# Fitting an antibody to a tetratricopeptide repeat protein

How does an antibody cover oily side chains without stranding the charged and polar groups beside them? That was the problem posed by a patch of helices and loops on a tetratricopeptide repeat protein from Bacteroidota. All structures and outcomes here were computed predictions, with no experimental check.

Target: MSSRLEKLQAFLQENPTDAFLIFALAKEFEKTGDQSRAAAQYEKLVREIPDYVGTYYHFGKLLESMGQAEQAIQMYQAGMEIAKTQGDQHAFSELAGAKLGLTDD

Starting antibody Fv: VH: QVQLVQSGAEVKKPGSSVKVSCKASGYSFSDSLIHWVRQAPGQGLEWMGIILVFQGLTYYNQRFKGRVTITADESTSTAYMELSSLRSEDTAVYYCARLDISRGTLLYWGQGTLVTVSS VL: DIVMTQTPLSLSVTPGQPASISCRSSQSLVVIGGINLLHWYLQKPGQSPQLLIYKASNRASGVPDRFSGSGSGTDFTLKISRVEAEDVGVYYCMQNLNSRLTFGQGTKLEIK

The predicted pose of the binder on its target:
């Protein structure tokens, strides 16, 4: 477990702005139960690399698990706009479904 | 010694799929970042996607619009790239390549797999 | 996508003479620590690409010292001080700033 975190961090030392690797690190923190460090990595992605569409669904789901439904809805909505701009129908549908699950019905 | 050995050349019809294999030896496969890159005849190199093996996490070039699926099988130390809905424009040599952590770039390349799409 | 532009696209060189290839990126490739995530590959006829230069200026193992790389930010150069017959092939610059790799168009080097 920590060996995988160390390897991801070593890759990021060589490629510190790599959205794919930052995302992989966030997922690894979730796996080990470190929600606050996972959220910090997703926040970095939203702030610095907002067009990495994978961030929004996964960060939204993390926010839900942390009891922050309002922030999760905001992430799903932001991700839907990114997916739409990119023509990514699968990501758009996934995000829309997640948002619907938290709003009224 | 580190090696990436790819499956043999294939001839495919338009509308079908191809799955190219990339067998790794000489290093820990689980820790690998494996890229797929293709080269149409007489043309340059085009990135298709990446996999982080131990997470199964993938990232694709949107140019392929969901036609590419990259997977890995740790039990056989083999990565796969599947390209669906083949077109004549997909005729190319397909390469797998492993990221080298200390150099921060692709060091080890497979020998390439020619995929020909024709009727 | 980060666009990589190589010049020239074709180069014909008398053996023993120098060669120079330019690569420009549509955005800066410098990361924290002053590292440039720009790499050079040679693809010899019928072969897979092979790494020549990594991180703008570092020669890969086994690459002769007549190959050198320089540049920073958006402008990079590969130089061959004395071209030899074995240098024939296509040279590519490549960036890997964010795991979404992009390559230059390639520069075909031929012997006159």
């Amino acid at each position: 477990m920590s060996s995988r975190l160390e390897k991801l961090q070593a890759f990021l030392q060589e490629n510190p702005t790599d959205a794919f690797l930052i995302f992989a690190l966030a997922k690894e923190f979730e796996k080990t139960g470190d929600q606050s460090r996972a959220a910090a990595q997703y926040e970095k992605l939203v702030r610095e690399i907002p067009d990495y569409v994978g961030t929004y669904y996964h960060f939204g789901k993390l926010l839900e698990s942390m009891g922050q439904a309002e922030q999760a809805i905001q992430m799903y909505q932001a991700g839907m706009e990114i997916a739409k701009t990119q023509g990514d129908q699968h990501a758009f549908s996934e995000l829309a479904g997640a948002k619907l699950g938290l709003t009224d019905d | 010694q580190v090696q990436l050995v790819q499956s043999g050349a294939e001839v495919k019809k338009p509308g079908s799929s191809v799955k190219v294999s990339c067998k790794a030896s000489g290093y820990s496969f689980s820790d690998s970042l494996i890229h797929w890159v293709r080269q149409a005849p007489g043309q340059g190199l085009e990135w298709m996607g990446i996999i982080l093996v131990f997470q199964g996490l993938t990232y694709y070039n949107q140019r392929f619009k969901g036609r590419v699926t990259i997977t890995a099988d740790e039990s056989t130390s083999t990565a796969y790239m599947e390209l669906s809905s083949l077109r004549s424009e997909d005729t190319a040599v397909y390469y797998c390549a492993r990221l080298d952590i200390s150099r921060g770039t692709l060091l080890y390349w497979g020998q390439g797999t020619l995929v020909t799409v024709s009727s | 996508d980060i666009v990589m532009t190589q010049t020239p696209l074709s180069l014909s060189v008398t053996p023993g003479q120098p060669a120079s290839i330019s690569c420009r990126s549509s955005q800066s490739l410098v990361v924290i620590g002053g590292i440039n995530l720009l790499h050079w590959y040679l693809q010899k006829p019928g072969q897979s690409p092979q790494l020549l230069i990594y991180k703008a200026s570092n020669r890969a193992s086994g690459v002769p010292d007549r190959f050198s790389g320089s540049g920073s930010g958006t402008d990079f150069t590969l130089k061959i001080s004395r071209v030899e017959a074995e240098d024939v092939g296509v040279y590519y610059c490549m960036q890997n700033l964010n795991s979404r790799l992009t390559f230059g168009q390639g520069t075909k080097l031929e012997i006159k």

Antibody residues carry HC (heavy chain) or LC (light chain), unprefixed residues belong to the target, and numbering is sequential along each chain. A script chose the substitutions, making each variant from the baseline, the best design so far.

## HC L52->M / LC N98->Y

HC L52 rested against F20, while LC N98 only grazed the stretch from T17 to F20. Computed binding held steady, and neither substitution was kept. Methionine reached L8, F20 and A24, and tyrosine met T17 and I49, but losses elsewhere, including LC contacts with N15, may have offset these gains.

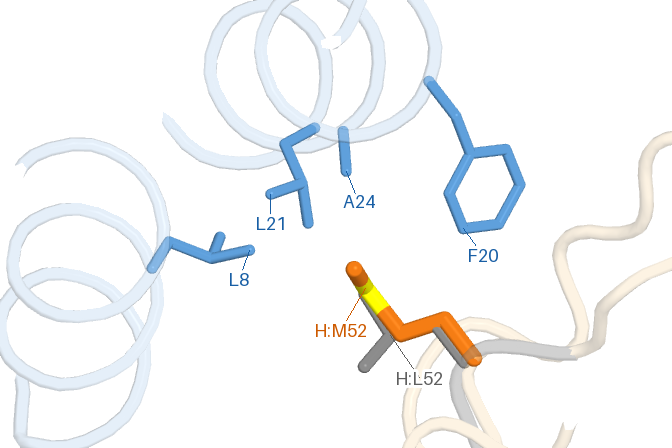
HC L52->M, with the old side chain gray, the new one orange, and target residues L8, F20, L21 and A24 blue. Each close-up shows one of several predicted models, with close polar atoms joined by dashes; the discussion ignores those that don't recur across predictions.

## HC F54->D

The ring of HC F54 lay against R4 and L8. Aspartate made a comparable predicted binder, so the baseline stood. It formed salt bridges with R4 and K7, apparently trading nonpolar packing for charge pairing of similar worth.

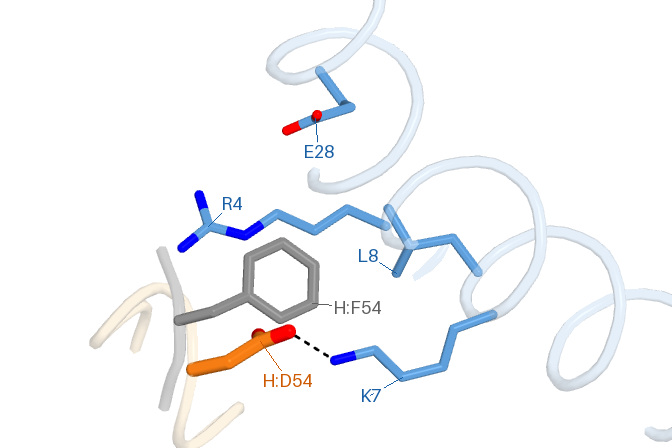
HC F54->D beside target R4, K7, L8 and E28.

## LC K55->R

LC K55, in CDR-L2, formed a salt bridge with E14. Arginine left computed binding about level and was not retained. It preserved the bridge and added packing against E14, suggesting that either positive side chain could serve.

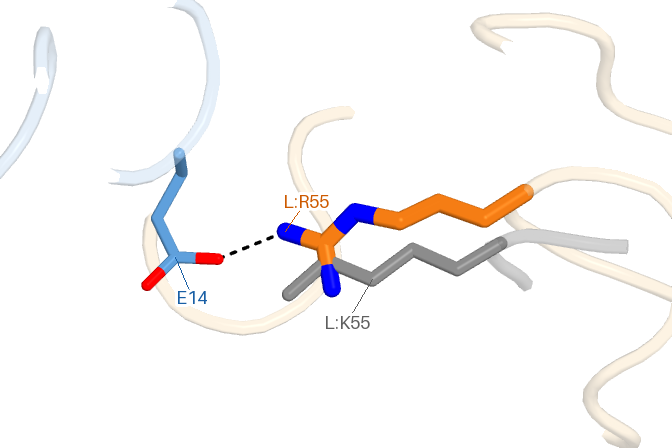
LC K55->R with target E14.

## HC L52->H

Histidine replaced the CDR-H2 leucine that touched F20. This variant was a poorer predicted binder and was dropped. It could not be placed reliably on the target, so new contacts were unknown, but a rigid, polar ring plausibly suited this oily spot less well.

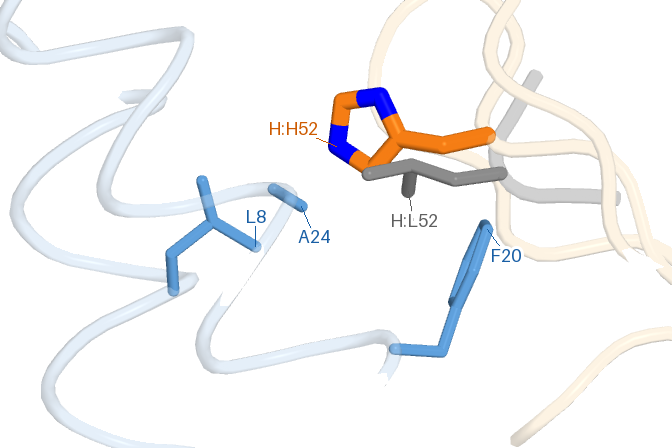
HC L52->H near target L8, F20 and A24.

## HC Q55->W

HC Q55, in CDR-H2, sat against A24 and hydrogen-bonded to its backbone and to E28. With tryptophan, computed binding hardly moved, and the baseline stayed. The ring hydrogen-bonded to E28 and lay along E28 and K31, perhaps just compensating for packing lost elsewhere at L8, A10 and L21.

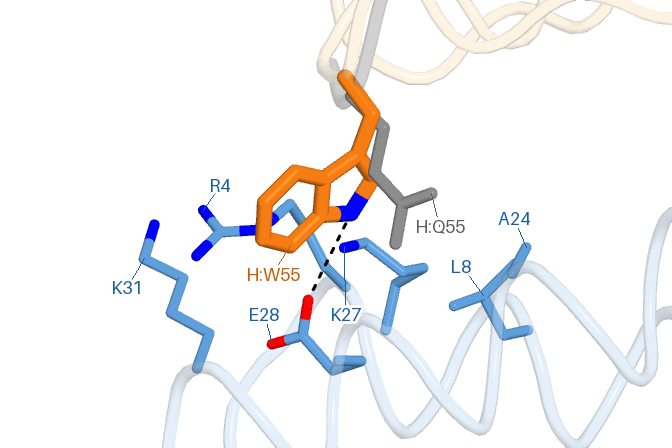
HC Q55->W among target R4, L8, A24, K27, E28 and K31.

## HC Q55->M

The same glutamine, with its hydrogen bonds to A24 and E28, became methionine. Computed binding went up sharply, making this the new baseline. Methionine simply rested on A24, so the contacts alone did not explain the gain. Possibly glutamine's hydrogen bonds had not repaid the cost of pulling its amide out of water.

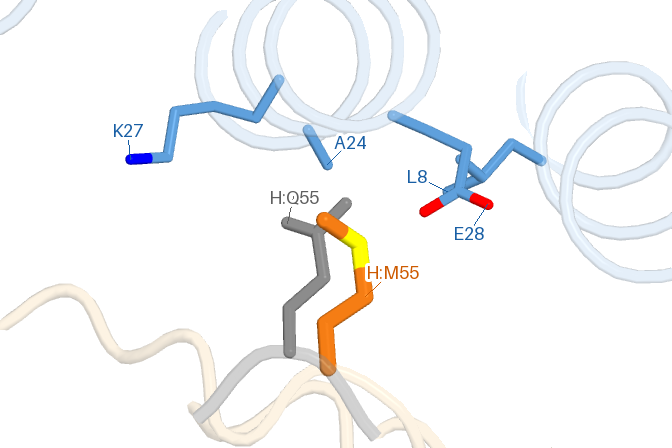
HC Q55->M beside target L8, A24, K27 and E28.

## HC M55->K

Lysine took the place of the methionine lying on A24. The result was a much poorer predicted binder, and methionine stayed. No reliable binding arrangement emerged. The two side chains have similar reach, so the likely trouble was a positive charge at a nonpolar contact near K27 and K31.

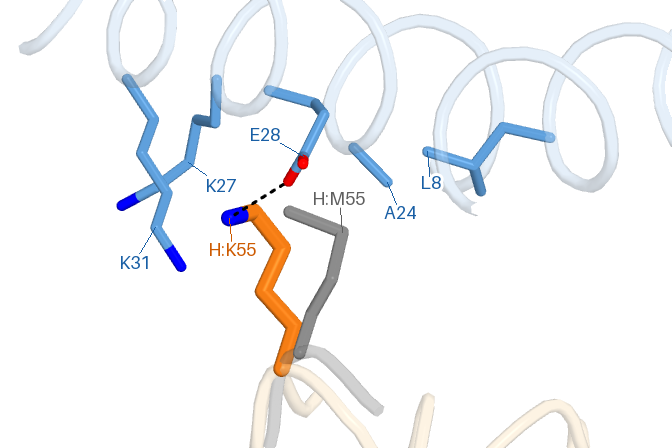
HC M55->K with target L8, A24, K27, E28 and K31.

## HC M55->L / LC V31->I

HC M55 touched A24, and LC V31 touched P16 and T17. Computed binding went down, and the pair was discarded. Leucine still met A24, while isoleucine kept only P16. Leucine's branched shape or the lost T17 contact could have been responsible.

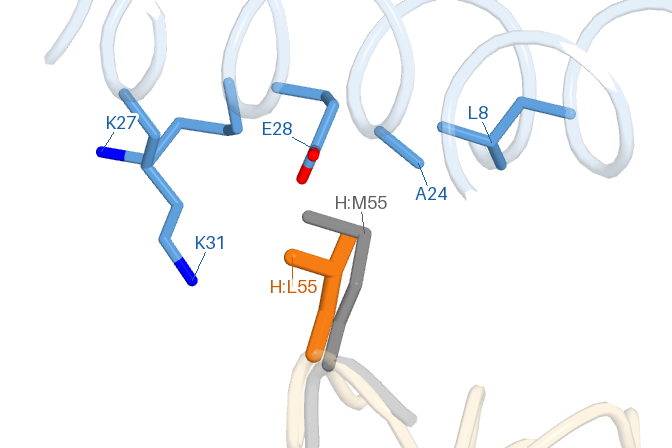
HC M55->L near target L8, A24, K27, E28 and K31.

## HC I101->Y

HC I101, in CDR-H3, covered A10 and F11. Tyrosine gave a poorer predicted binder and was set aside. It kept both contacts and added E14, but backbone hydrogen bonds from LC N96 to N15 and LC L97 to T17 disappeared. The larger ring may have nudged the LC away from that target loop.

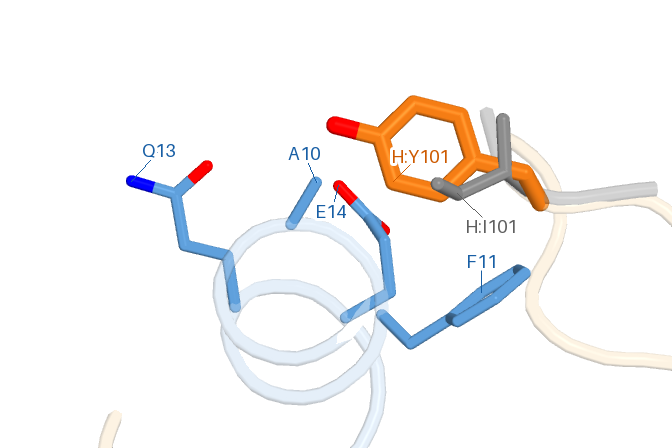
HC I101->Y beside target A10, F11, Q13 and E14.

## LC S99->R

LC S99, in CDR-L3, hydrogen-bonded to D18. Arginine sent computed binding steeply down, so serine remained. Although arginine formed a salt bridge with D18 and touched F20 and Y52, the antibody shifted, losing contacts at A10, F11 and P16. The long side chain probably needed more room than the site offered.

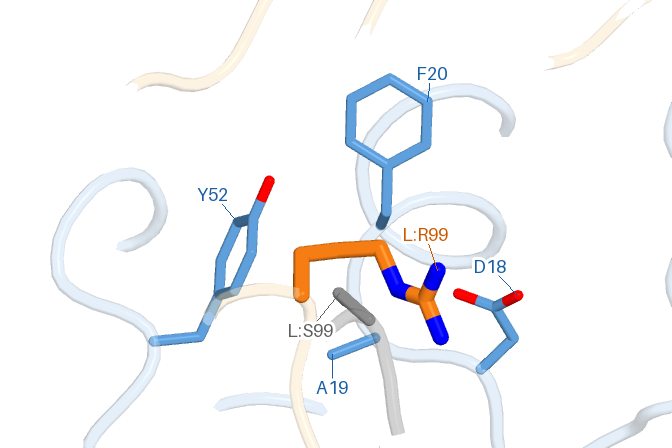
LC S99->R among target D18, A19, F20 and Y52.

## HC L33->W / LC L97->G

HC L33, in CDR-H1, nestled among F11, F20 and L21, while LC L97 made a backbone hydrogen bond to T17. Computed binding fell, and neither substitution survived. Tryptophan gained K7 and L8 but left F20, and glycine only brushed N15 and T17. Crowding by the ring or a looser LC loop could explain the decline.

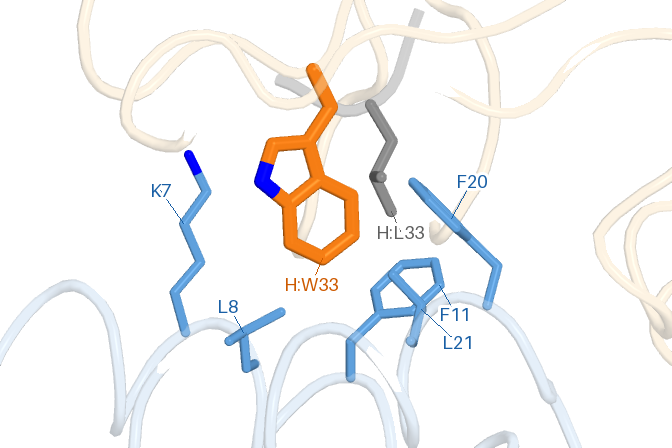
HC L33->W with target K7, L8, F11, F20 and L21.

## HC L33->F / LC L37->I

This variant again replaced the leucine among F11, F20 and L21, along with LC L37, which skimmed E14, N15 and T17. It was a poorer predicted binder and was dropped. Phenylalanine lost F11, and isoleucine made no lasting contact. Neither aromatic ring at HC 33 preserved leucine's reach across the cluster, though the partner substitutions clouded the blame.

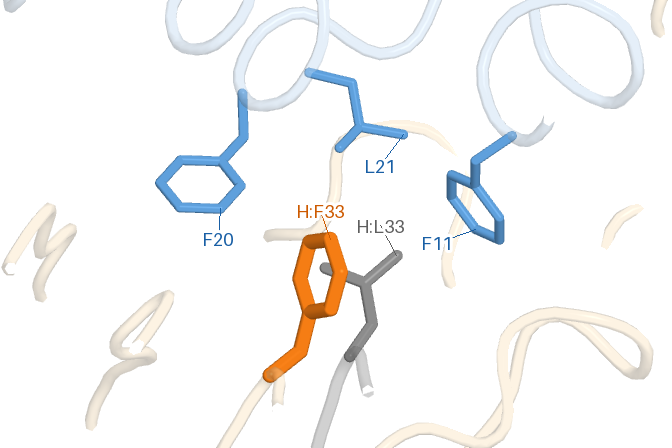
HC L33->F near target F11, F20 and L21.

## HC G104->S / LC I35->K

HC G104, in CDR-H3, scarcely reached E14, and LC I35, in CDR-L1, had no consistent target contact. Together the substitutions made a better predicted binder, which became the baseline. Serine hydrogen-bonded to N15, which also gained a backbone hydrogen bond from HC I101, while lysine found no steady partner. Better pairing of N15 was a plausible cause, but neither substitution was tested alone.

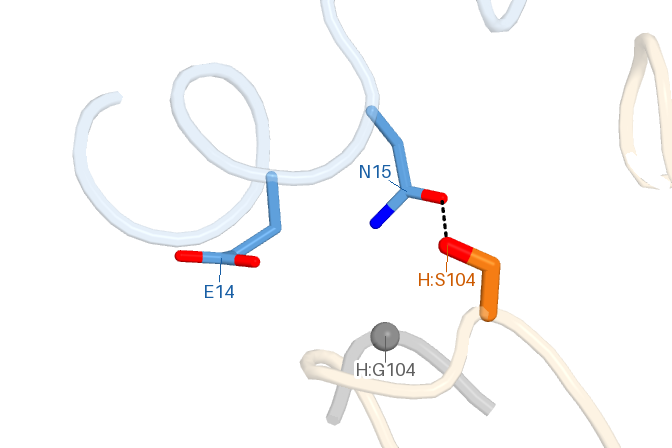
HC G104->S beside target E14 and N15.

## HC L52->I

HC L52, still against F20, became its isomer isoleucine. Computed binding was essentially unchanged, so leucine stayed. The F20 contact persisted, and elsewhere LC K35 gained a salt bridge with E14 while HC L33 lost F20 and L21. The position seemed tolerant of similarly sized nonpolar side chains.

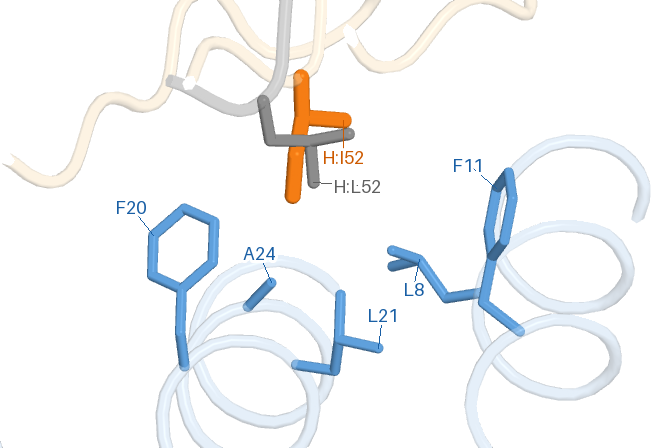
HC L52->I among target L8, F11, F20, L21 and A24.

## HC L99->K / HC R103->N

Neither of these CDR-H3 residues had a stable target contact in the baseline. Computed binding went up, and both substitutions were carried forward. Lysine lay against F11 and hydrogen-bonded to N15, while asparagine made no regular contact. A hydrocarbon stem with a polar tip may have suited this boundary, although removing the arginine could also have helped.

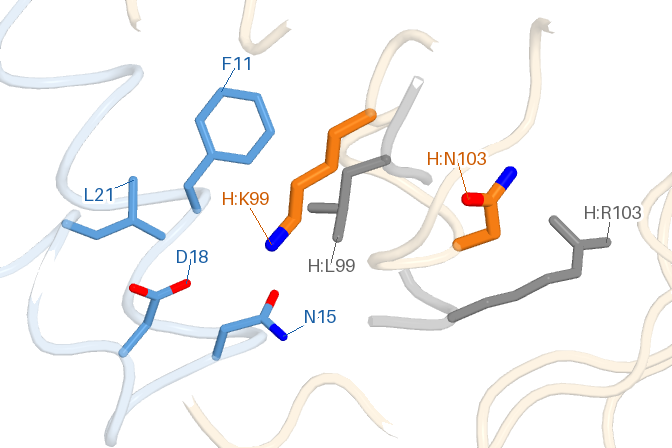
HC L99->K / HC R103->N with target F11, N15, D18 and L21.

## HC K99->F / HC L107->F

HC K99 spanned F11 and N15, whereas HC L107 had no persistent contact. The double phenylalanine variant was about as good a predicted binder and was not adopted. HC F99 pressed against F11 and N15, and HC F107 remained unengaged. This hinted that filling the space at HC 99 mattered more than charge.

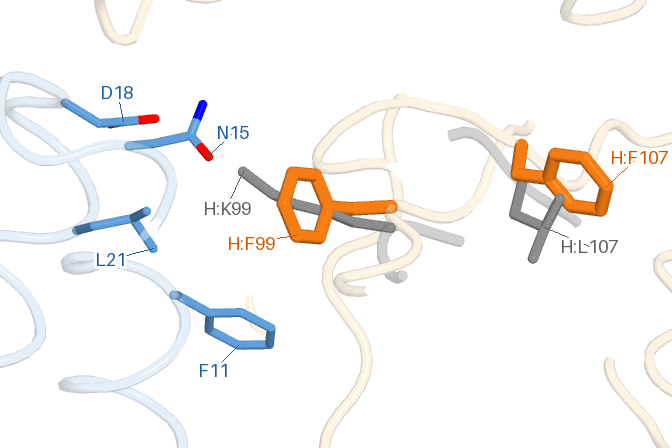
HC K99->F / HC L107->F near target F11, N15, D18 and L21.

## HC F54->D

Aspartate again replaced HC F54, which by now touched R4 and E28. Computed binding stayed roughly where it was, and phenylalanine remained. Salt bridges formed with R4 and K7 while HC S30 lost its hydrogen bond to R4, apparently another even trade.

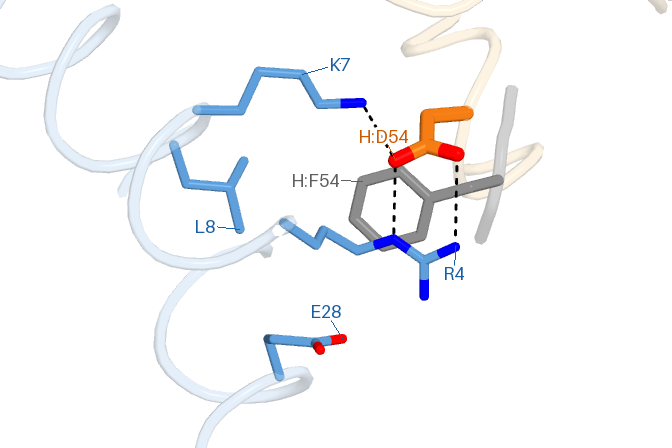
HC F54->D with target R4, K7, L8 and E28.

## The resulting design

The best design carried HC Q55->M / HC L99->K / HC R103->N / HC G104->S / LC I35->K. It was a far better predicted binder than the starting antibody, with a confidently modelled interface.

Its sequence: VH: QVQLVQSGAEVKKPGSSVKVSCKASGYSFSDSLIHWVRQAPGQGLEWMGIILVFMGLTYYNQRFKGRVTITADESTSTAYMELSSLRSEDTAVYYCARKDISNSTLLYWGQGTLVTVSS VL: DIVMTQTPLSLSVTPGQPASISCRSSQSLVVIGGKNLLHWYLQKPGQSPQLLIYKASNRASGVPDRFSGSGSGTDFTLKISRVEAEDVGVYYCMQNLNSRLTFGQGTKLEIK

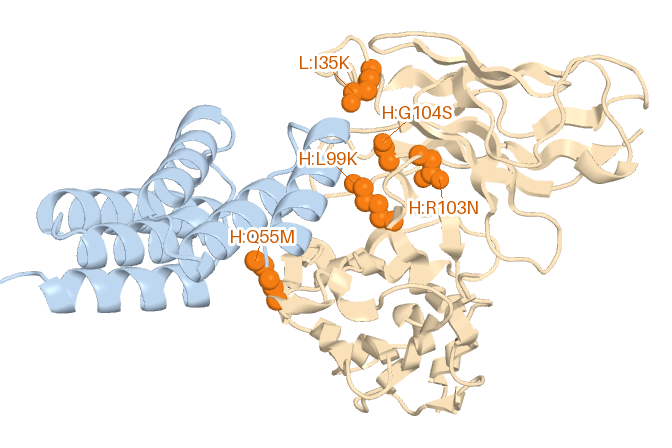
The whole final complex, with the target pale blue, the antibody pale orange and the substituted side chains as orange spheres.

## What this target wants from a binder

The predictions favored a nonpolar cover over F11, F20, L21 and A24, supplied by HC L33, HC I50, HC L52, HC M55, HC L57, HC Y59 and HC I101. The clearest preference was for flexible, uncharged methionine at HC 55. HC 52 accepted medium-sized nonpolar side chains, while HC 54 took either phenylalanine or aspartate.

Around that core, they favored polar partners. In the final model, HC D31 paired with K7, LC K35 and LC K55 paired with E14, and HC S104 hydrogen-bonded to E14 instead of N15. HC K99 linked F11 and N15, though phenylalanine seemed able to stand in, and backbone hydrogen bonds from LC N96 and LC L97 held N15 and T17.

The predictions argued against lysine at HC 55, histidine at HC 52, arginine at LC 99, tyrosine at HC 101 and, less certainly, aromatic rings at HC 33. A larger side chain often gained contacts of its own while costing the rest of the interface its fit.